# Substitutions in an antibody Fv against HigB

The target was the mRNA interferase HigB from Janthinobacterium: MRIVANKALIDFARKHPLAGEPMQAWRKIIESRPFANFAVLKSIFNATDRVGDYYVFNIGGNKYRIIAAIHFNRQLLFIREVLTHRSTTHGNLDAS

The starting Fv, with heavy (HC) and light (LC) chains each numbered sequentially, was: VH: QITLKESGPTLVKPTQTLTLTCTFSGFGRYTVLVRISWIRQPPGKALEWLASIFSPHAKDYNPSLKSRLTVTKDTSKNQVVLTMTNMDPVDTATYYCARLRITYLDYWGQGTLVTVSS VL: DIQMTQSPSSLSTSVGDRVTITCRASQDIDAILAWYQQKPGKAPKLLIYDANKLQSGVASRFSGSGSGTDFTFTISSLQPEDVATYFCQQSFDLPLTFGQGTKLEIK

Folding the sequences together gives this model.
């Protein structure tokens, strides 16, 4: 699956140096293979939630969150936001 | 029923700051996930993207206009506010807000014509 | 920036005719291209997304094709209500960019 607009990962890792390794590990897994649907994605990233049109990944032992839009039919992933766990508003993203 | 509506002044003098508000509704429980874009269209010309906002920390600006633009989002009011400084007659255009769903603009406001003249 | 170039800039044809409009991107945008219809004094309306997917509630005479840099928008049989300006738009990379538009008229 290809990650589009990777700038958000780069900018976040620049501000949060300890996030770099978990994000590169996540990126490597996403880019290494196709993901046919959310069930396949969740089988690998079991803590990932679907909220509306978005997917919320928990990475780095639940320290960081990536909010993404995913086109499964095009195998494209668009990063919408990268957050520390403390900066995430759970109530706003848990409306499922 | 999903709706977006632009509001603000229709006449602005050169050098003044334009403030436009987009009020959106009908997204239900996913209202906090609404990504709003601002697009303008000078009379008889192509559309130009200005800015998008998902959250206070996830904003994008057209690089050619970035120094003049600020976008903010108040999810409690279902509002996005665009501020554009140092207005000039060439900025005369219809200004739209639209919902950016993944990669396409599926809902548009009716637009508001902003005229910049003395 | 990714430039979007539409052809033709204007077109005049008859009801029932097949209409073809092309859009070229200055670089590869995969299939992340949308087509919009805009009638005078109105906001744009989304017709096609992801190059070839019809938006809900849009008539089946509208279609799109292409990937990479070359894209085509088609009206299979022109109707009177299709008089409008049509725009392509890419969302593959920022800034979001639009074609200059194609003005469609009936003879």
């Amino acid at each position: 699956m290809r990650i589009v607009a990777n700038k958000a990962l780069i900018d976040f890792a620049r501000k949060h140096p300890l996030a770099g390794e978990p994000m590169q590990a996540w990126r490597k897994i996403i880019e290494s293979r196709p993901f046919a649907n959310f069930a396949v994605l969740k089988s690998i990233f079991n803590a990932t939630d679907r909220v509306g049109d978005y997917y919320v990944f928990n990475i780095g032992g639940n320290k960081y969150r990536i909010i993404a839009a995913i086109h499964f039919n095009r195998q494209l992933l668009f990063i919408r936001e990268v957050l520390t766990h403390r900066s995430t508003t759970h109530g706003n993203l848990d409306a499922s | 029923q999903i709706t977006l509506k632009e509001s603000g002044p229709t006449l602005v003098k050169p050098t003044q700051t334009l403030t436009l508000t987009c009020t959106f509704s009908g997204f239900g429980r996913y209202t906090v996930l609404v990504r709003i874009s601002w697009i303008r269209q000078p009379p008889g010309k192509a559309l130009e993207w200005l800015a998008s906002i998902f959250s206070p920390h996830a904003k994008d600006y057209n690089p050619s206009l970035k120094s003049r633009l600020t976008v903010t989002k108040d999810t409690s009011k279902n509002q996005v506010v665009l501020t554009m400084t140092n207005m000039d007659p060439v900025d005369t255009a219809t200004y739209y807000c639209a919902r950016l769903r993944i990669t396409y603009l599926d809902y548009w406001g009716q637009g508001t014509l902003v005229t910049v003249s003395s | 920036d990714i430039q979007m170039t539409q052809s033709p800039s204007s077109l005049s044809t008859s009801v029932g005719d097949r209409v073809t409009i092309t859009c070229r991107a200055s670089q590869d945008i995969d299939a992340i291209l949308a087509w919009y219809q805009q009638k005078p004094g109105k906001a744009p309306k989304l017709l096609i997304y992801d190059a070839n997917k019809l938006q809900s509630g849009v008539a089946s005479r509208f279609s799109g094709s292409g990937s990479g840099t070359d894209f085509t928008f088609t009206i299979s049989s022109l109707q009177p209500e299709d008089v409008a300006t049509y725009f392509c738009q890419q969302s593959f990379d920022l800034p979001l960019t639009f074609g200059q538009g194609t003005k469609l008229e009936i003879k």

Every structure and binding outcome here was predicted by modeling the complex, and none was measured.

## Step 1: HC R29E

HC R29E was computed to be unfavorable relative to the starting design, which remained the incumbent. In CDR-H1, Arg29 had only grazed target Ser96, too little contact to explain the result. The variant could not be placed reliably on HigB, so its contacts were unknown.

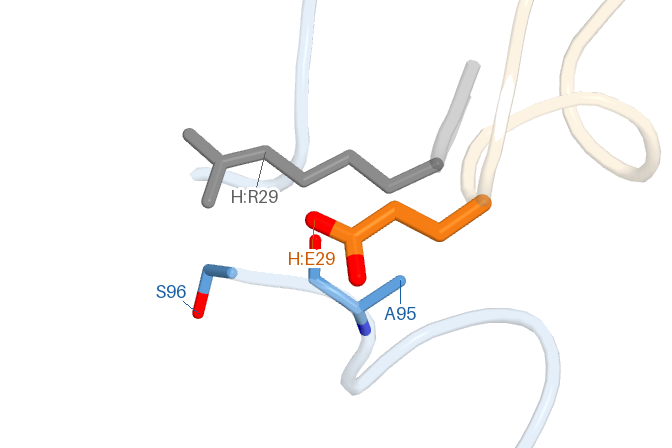
HC R29E is overlaid on the earlier pose near target Ala95 and Ser96, with the old side chain gray, the new one orange and target residues blue. Each close-up shows one of several predicted models, with close polar atoms joined by dashes; the text goes by what most predictions agree on, which may be fewer bonds.

## Step 2: HC F54Y and LC F92H

Pairing HC F54Y with LC F92H gave a predicted loss. HC Phe54 in CDR-H2 had nestled against target Tyr54, Ile67, Arg80 and Glu81, and LC Phe92 in CDR-L3 against target Arg2. Both new rings were more polar and perhaps costlier to bury, but no dependable structure emerged to check this.

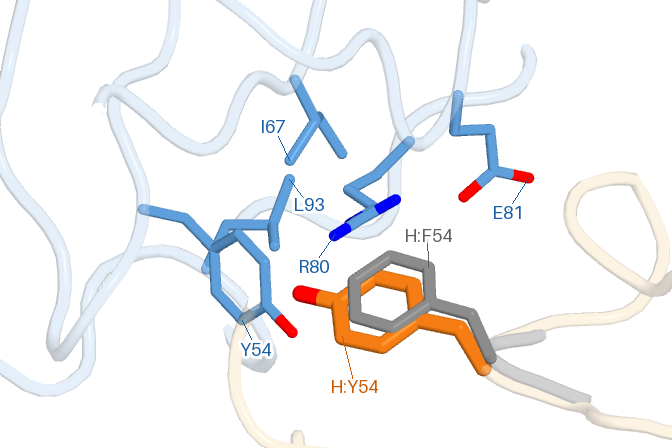
HC F54Y is overlaid on the earlier pose among target Tyr54, Ile67, Arg80 and Glu81.

## Step 3: HC V32L and HC R99Q

The variant with HC V32L and R99Q scored below the incumbent. Val32 in CDR-H1 had rested against target Asn92, while Arg99 in CDR-H3 just reached target Asp53. Extra bulk or a lost positive charge could have mattered, though the new arrangement was uncertain.

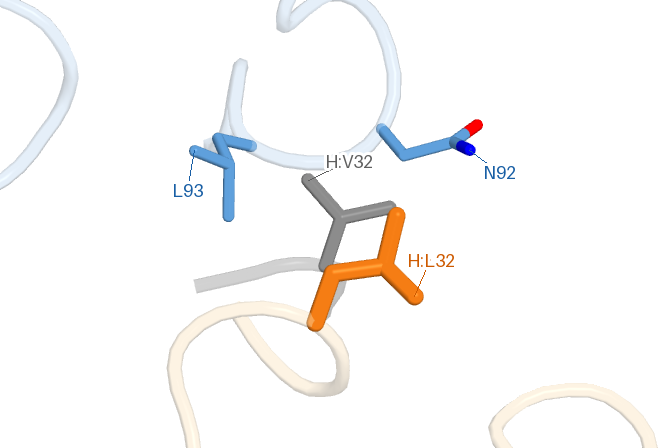
HC V32L appears beside target Asn92 and Leu93.

## Step 4: HC L33F and HC R101K

With HC L33F and R101K, the Fv was less likely to bind, by the model. Leu33 in CDR-H1 had lain against target Val51 and Tyr54, and Arg101 in CDR-H3 had formed a salt bridge with target Asp53. The variant had no trustworthy placement. Since both substitutions preserved chemical class, side-chain shape may have mattered at one or both sites.

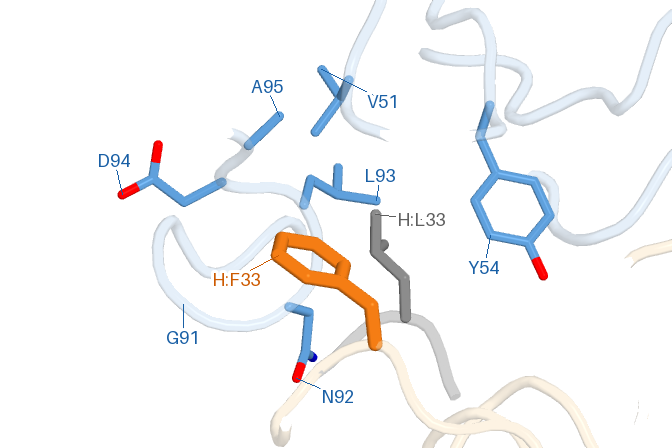
HC L33F is shown with target residues including Val51, Tyr54 and Leu93.

## Step 5: HC R101Y and LC K53Y

HC R101Y with LC K53Y was computed to be unfavorable. LC Lys53 in CDR-L2 had merely brushed target Asn73, whereas HC Arg101 had a salt bridge to target Asp53 that neutral tyrosine could not reproduce. That was a plausible cause, but two simultaneous changes and an unresolved complex left it unproven.

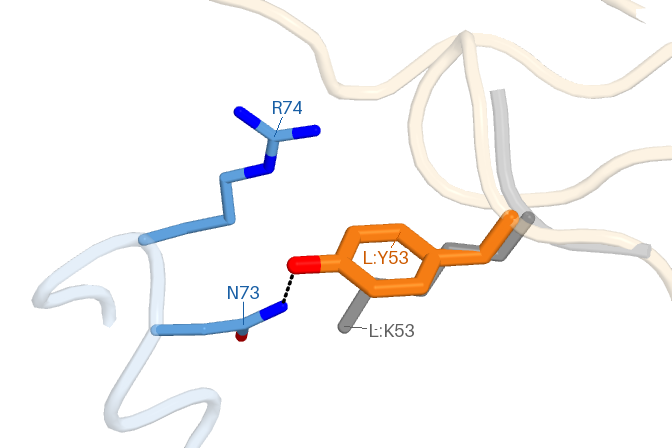
LC K53Y is drawn near target Asn73 and Arg74.

## Step 6: HC R29Y and HC Y30V

A predicted loss followed HC R29Y and Y30V. In CDR-H1, Tyr30 had covered target Val51 and Gly52, while Arg29 made little contact. Valine may have been too small to replace the ring, although the model settled on no clear binding mode.

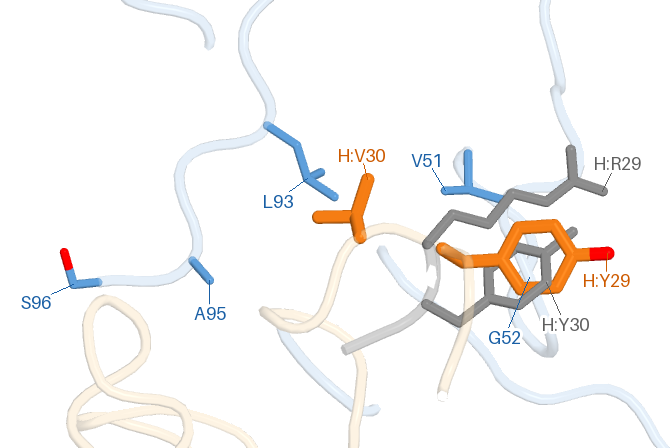
HC R29Y and Y30V appear with target Val51, Gly52, Leu93, Ala95 and Ser96.

## Step 7: HC A58G and LC D30K

HC A58G plus LC D30K scored below the starting design, still the incumbent. HC Ala58 in CDR-H2 had touched target Glu81, and LC Asp30 in CDR-L1 had made a salt bridge with target Arg74. Glycine removed a methyl group and lysine may have repelled the arginine, but the variant's geometry was too uncertain to support either explanation.

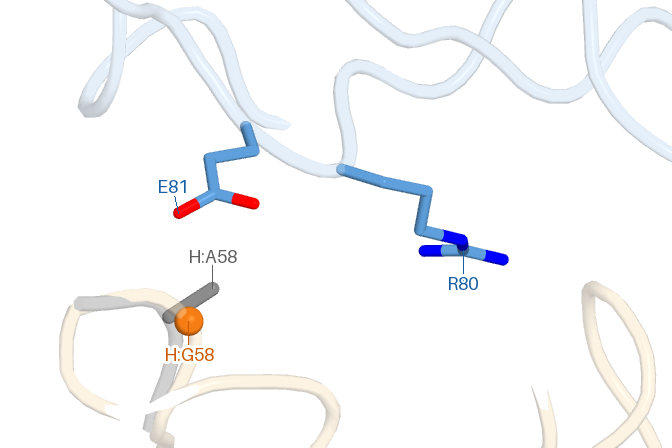
HC A58G is overlaid on the earlier pose beside target Arg80 and Glu81.

## Step 8: HC V32A and LC I29V

Pairing HC V32A with LC I29V gave a predicted gain, and both entered the incumbent. HC Ala32 gave up valine's contact with target Asn92, and LC position 29 in CDR-L1 had no persistent target contact before or after. The contacts did not explain the gain, and neither substitution could be credited alone.

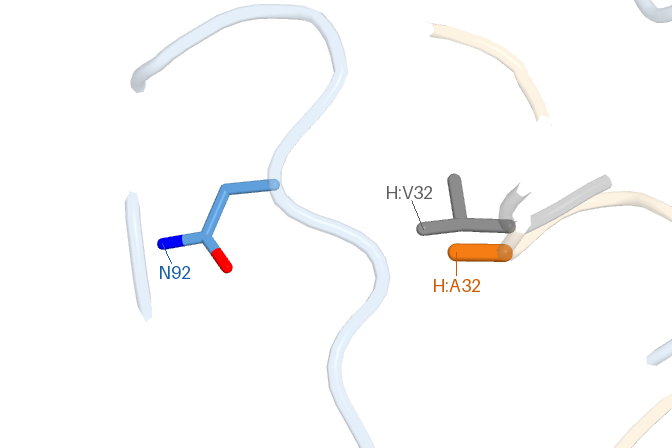
HC V32A is shown near target Asn92.

## Step 9: HC R35E

HC R35E scored far above the incumbent and was carried forward. In CDR-H1, Arg35 had pressed against target Arg80, putting two positive charges close together. Glu35 kept the packing and formed a salt bridge, so the likeliest explanation was that repulsion had become attraction.

The surroundings adjusted too. HC Asp60 gained its own bridge to target Arg80, and HC Ile102 settled against target Tyr54 and Phe78. In exchange, Ile102 lost its contact with target His71 and its backbone hydrogen bond to Arg80, and HC Thr103 lost a hydrogen bond to His71.

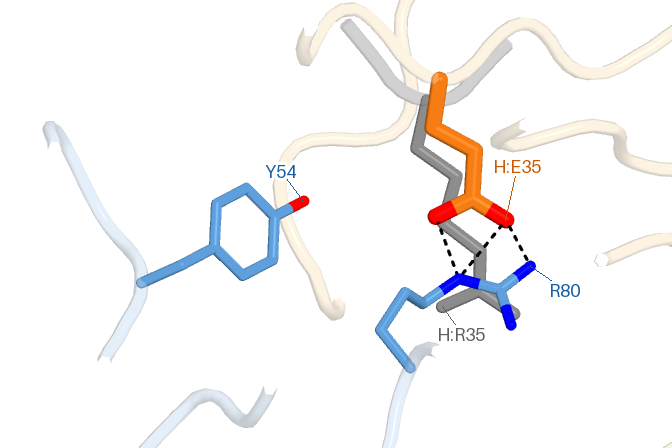
HC R35E is drawn with target Tyr54 and Arg80.

## Step 10: HC H57R

HC H57R scored about level with the incumbent and was not adopted at this step. His57 in CDR-H2 had skimmed target Glu81, whereas arginine lay against target Leu83. The added packing brought no evident predicted benefit.

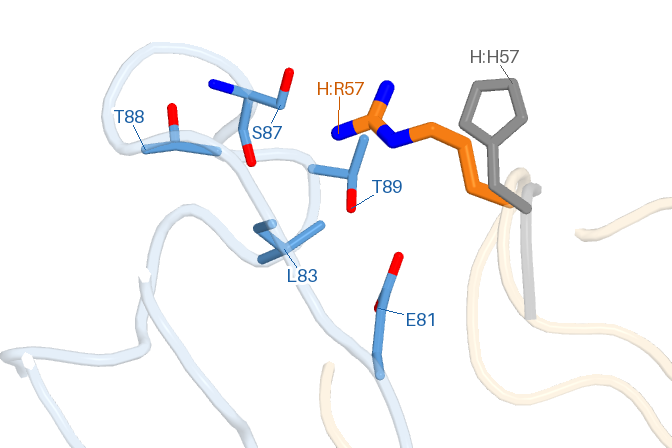
HC H57R appears with target residues including Glu81 and Leu83.

## Step 11: HC H57R and LC F92L

HC H57R combined with LC F92L was computed to be favorable, and this variant became the incumbent. HC Arg57 now made a salt bridge with target Glu81 as well as touching Leu83. LC Phe92 had leaned on target Arg2 and Leu76, while leucine only brushed those residues, Val4 and Phe78. Target Arg80 lost its bridge to HC Asp60 and its packing with HC Glu35, though the Glu35 bridge survived.

Because H57R alone had been neutral, the gain presumably came from F92L or from the combination. F92L was never tried alone.

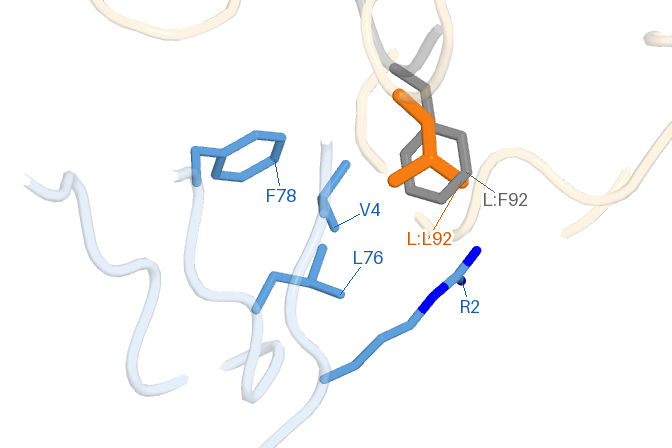
LC F92L is shown with target Arg2, Val4, Leu76 and Phe78.

## Step 12: HC F54Y and LC A31E

HC F54Y with LC A31E produced a large predicted loss. HC Tyr54 made a backbone hydrogen bond with target Tyr54, but of phenylalanine's packing partners it kept only Arg80. LC Glu31 in CDR-L1 retained alanine's contact with target Arg74 and added a salt bridge. Elsewhere, HC Glu35 gained contacts with target Tyr54, LC Ile32 traded target Phe78 for Arg74, and LC Asp30 left target Leu76.

The new polar bonds apparently could not repay the lost packing. Both variants containing F54Y had scored lower, which cast suspicion on the hydroxyl without isolating it.

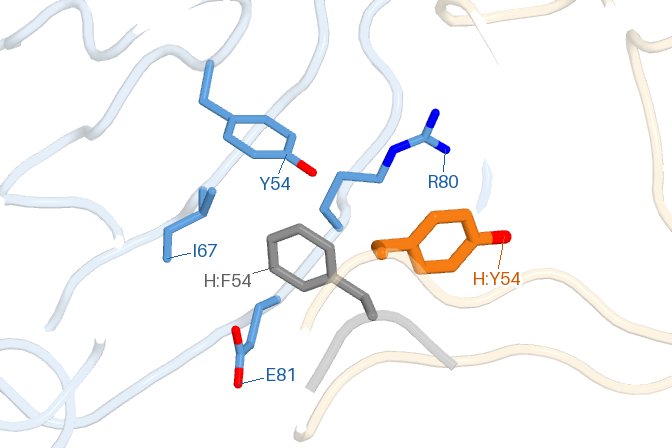
HC F54Y is drawn among target Tyr54, Ile67, Arg80 and Glu81.

## Step 13: LC D93E

LC D93E left the Fv about as likely to bind, by the model, and the incumbent stood. Asp93 in CDR-L3 had no lasting target contact, and the longer glutamate only just reached target Arg2, without forming a salt bridge.

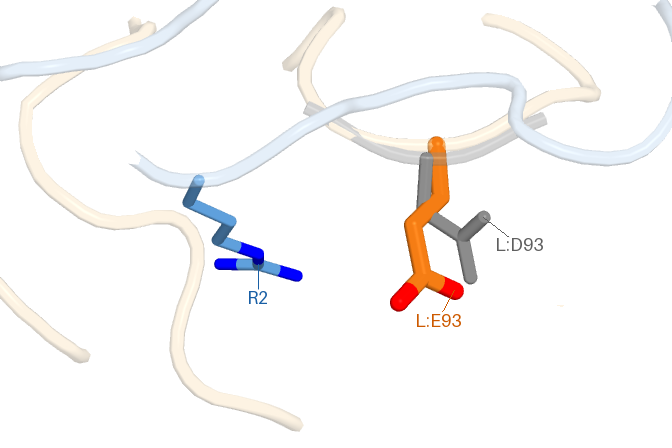
LC D93E appears near target Arg2.

## Step 14: LC D30N and LC N52T

LC D30N and N52T were computed to be roughly neutral together and were not kept. Asn30 replaced the salt bridge to target Arg74 with a hydrogen bond and stayed against target Leu76. Position 52 in CDR-L2 engaged the target in neither form. A neutral hydrogen-bonding partner therefore seemed sufficient at LC position 30.

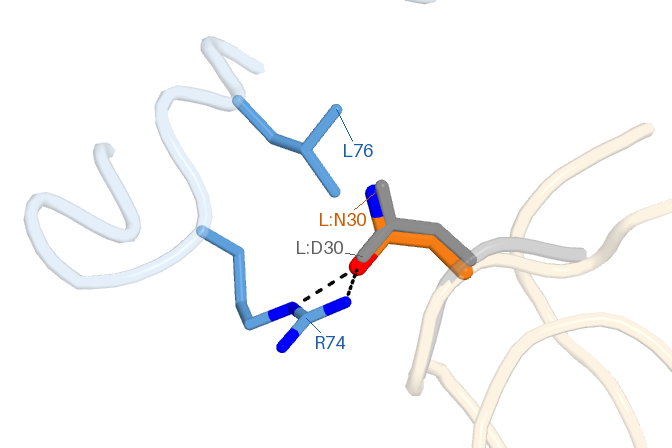
LC D30N is shown beside target Arg74 and Leu76.

## Step 15: HC L33K and HC I102Y

HC L33K and I102Y made the Fv far less likely to bind, by the model. Leu33 had contacted target Val51, Tyr54 and Leu93, but lysine retained only Leu93. In CDR-H3, Ile102 had sat against target Ala69 and Phe78, while tyrosine met Ala69 and Asp53. The Fv shifted, separating HC Arg57 from target Leu83 and LC Ile32 from target Phe78. A charge on a hydrophobic patch, an oversized ring, or both may have disturbed the fit.

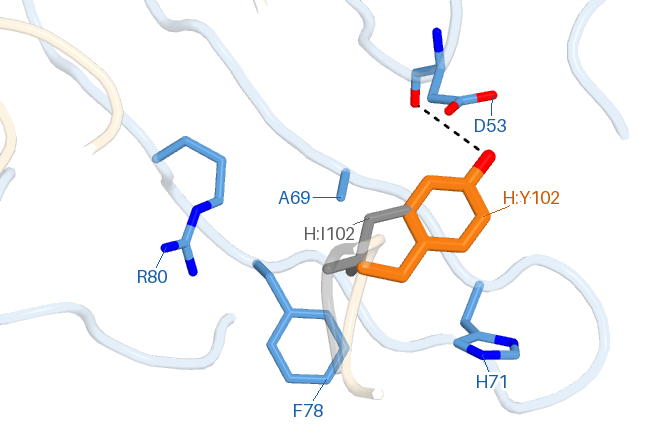
HC I102Y is drawn with target Asp53, Ala69, His71, Phe78 and Arg80.

## Step 16: HC Y30W and HC E35R

The combination of HC Y30W and E35R was a predicted loss. Trp30 covered target Val51 and Gly52 as tyrosine had. Arg35 replaced the salt bridge to target Arg80 with a like-charge pairing, and HC Ile102 lost target Phe78. Given step 9, renewed repulsion was the likelier cause, though tryptophan's own effect remained unknown.

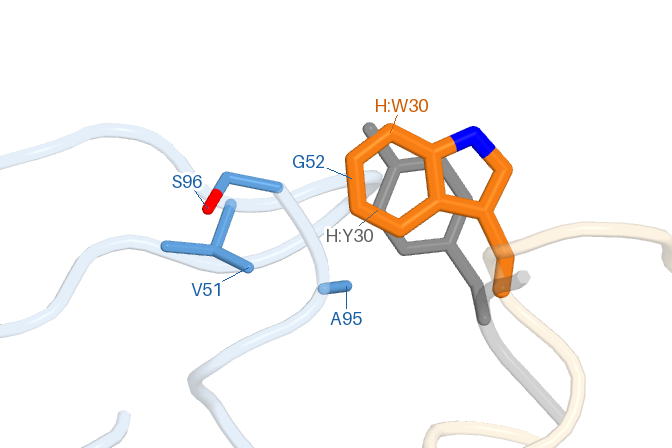
HC Y30W appears with target Val51, Gly52, Ala95 and Ser96.

## Step 17: HC T103V

HC T103V scored below the incumbent. At this CDR-H3 position, valine touched target Phe78 as threonine had, but HC Ile102 and LC Ile32 both lost that ring, and LC Asp30 lost target Leu76. The two side chains are similar in size, so threonine's hydroxyl may have helped organize the neighboring packing.

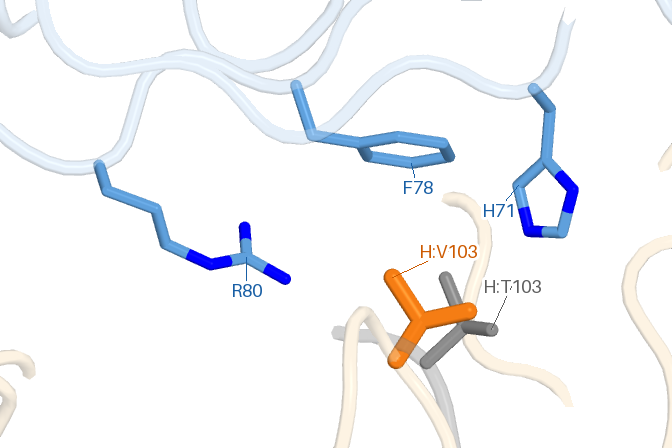
HC T103V is shown with target His71, Phe78 and Arg80.

## The resulting design

The best design was the incumbent from step 11, carrying HC V32A, R35E and H57R with LC I29V and F92L. By the model, it was far more likely to bind than the starting Fv, and its interface was predicted with confidence.

Its sequence was: VH: QITLKESGPTLVKPTQTLTLTCTFSGFGRYTALVEISWIRQPPGKALEWLASIFSPRAKDYNPSLKSRLTVTKDTSKNQVVLTMTNMDPVDTATYYCARLRITYLDYWGQGTLVTVSS VL: DIQMTQSPSSLSTSVGDRVTITCRASQDVDAILAWYQQKPGKAPKLLIYDANKLQSGVASRFSGSGSGTDFTFTISSLQPEDVATYFCQQSLDLPLTFGQGTKLEIK

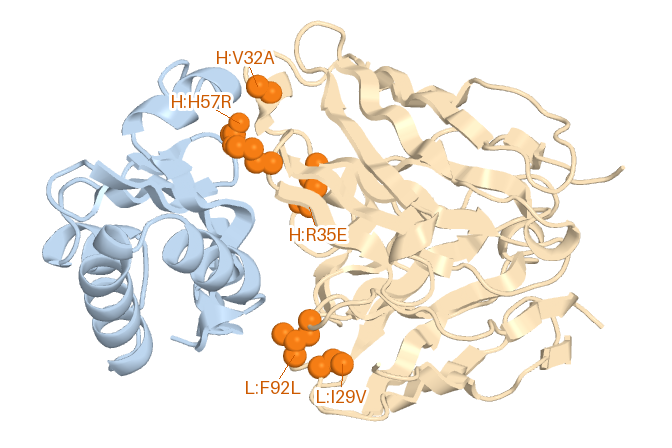
The final complex shows HigB in pale blue and the Fv in pale orange, with side chains that differ from the start as orange spheres.

## What the predictions favored against HigB

The clearest preference was for glutamate at HC position 35, opposite target Arg80. The best design also matched charges elsewhere, pairing HC Arg101 with target Asp53, HC Arg57 with target Glu81, and LC Asp30 with target Arg74. Asparagine seemed adequate at the last site, and HC Arg57 brought a gain only alongside LC Leu92.

Around these pairs, the predictions favored keeping close, largely hydrophobic packing. HC Tyr30 and Leu33 covered target Val51, HC Phe54 met target Tyr54 and Ile67, and HC Ile102, HC Thr103 and LC Ile32 surrounded target Phe78.

The changes most clearly worth avoiding were arginine at HC position 35 and valine at HC position 103. Paired substitutions also suggested caution with tyrosine at HC position 54, lysine at LC position 30, a small residue at HC position 30, and replacements for HC Leu33, Arg101 or Ile102. Overall, the predictions favored complementary charges where the surrounding packing stayed largely intact.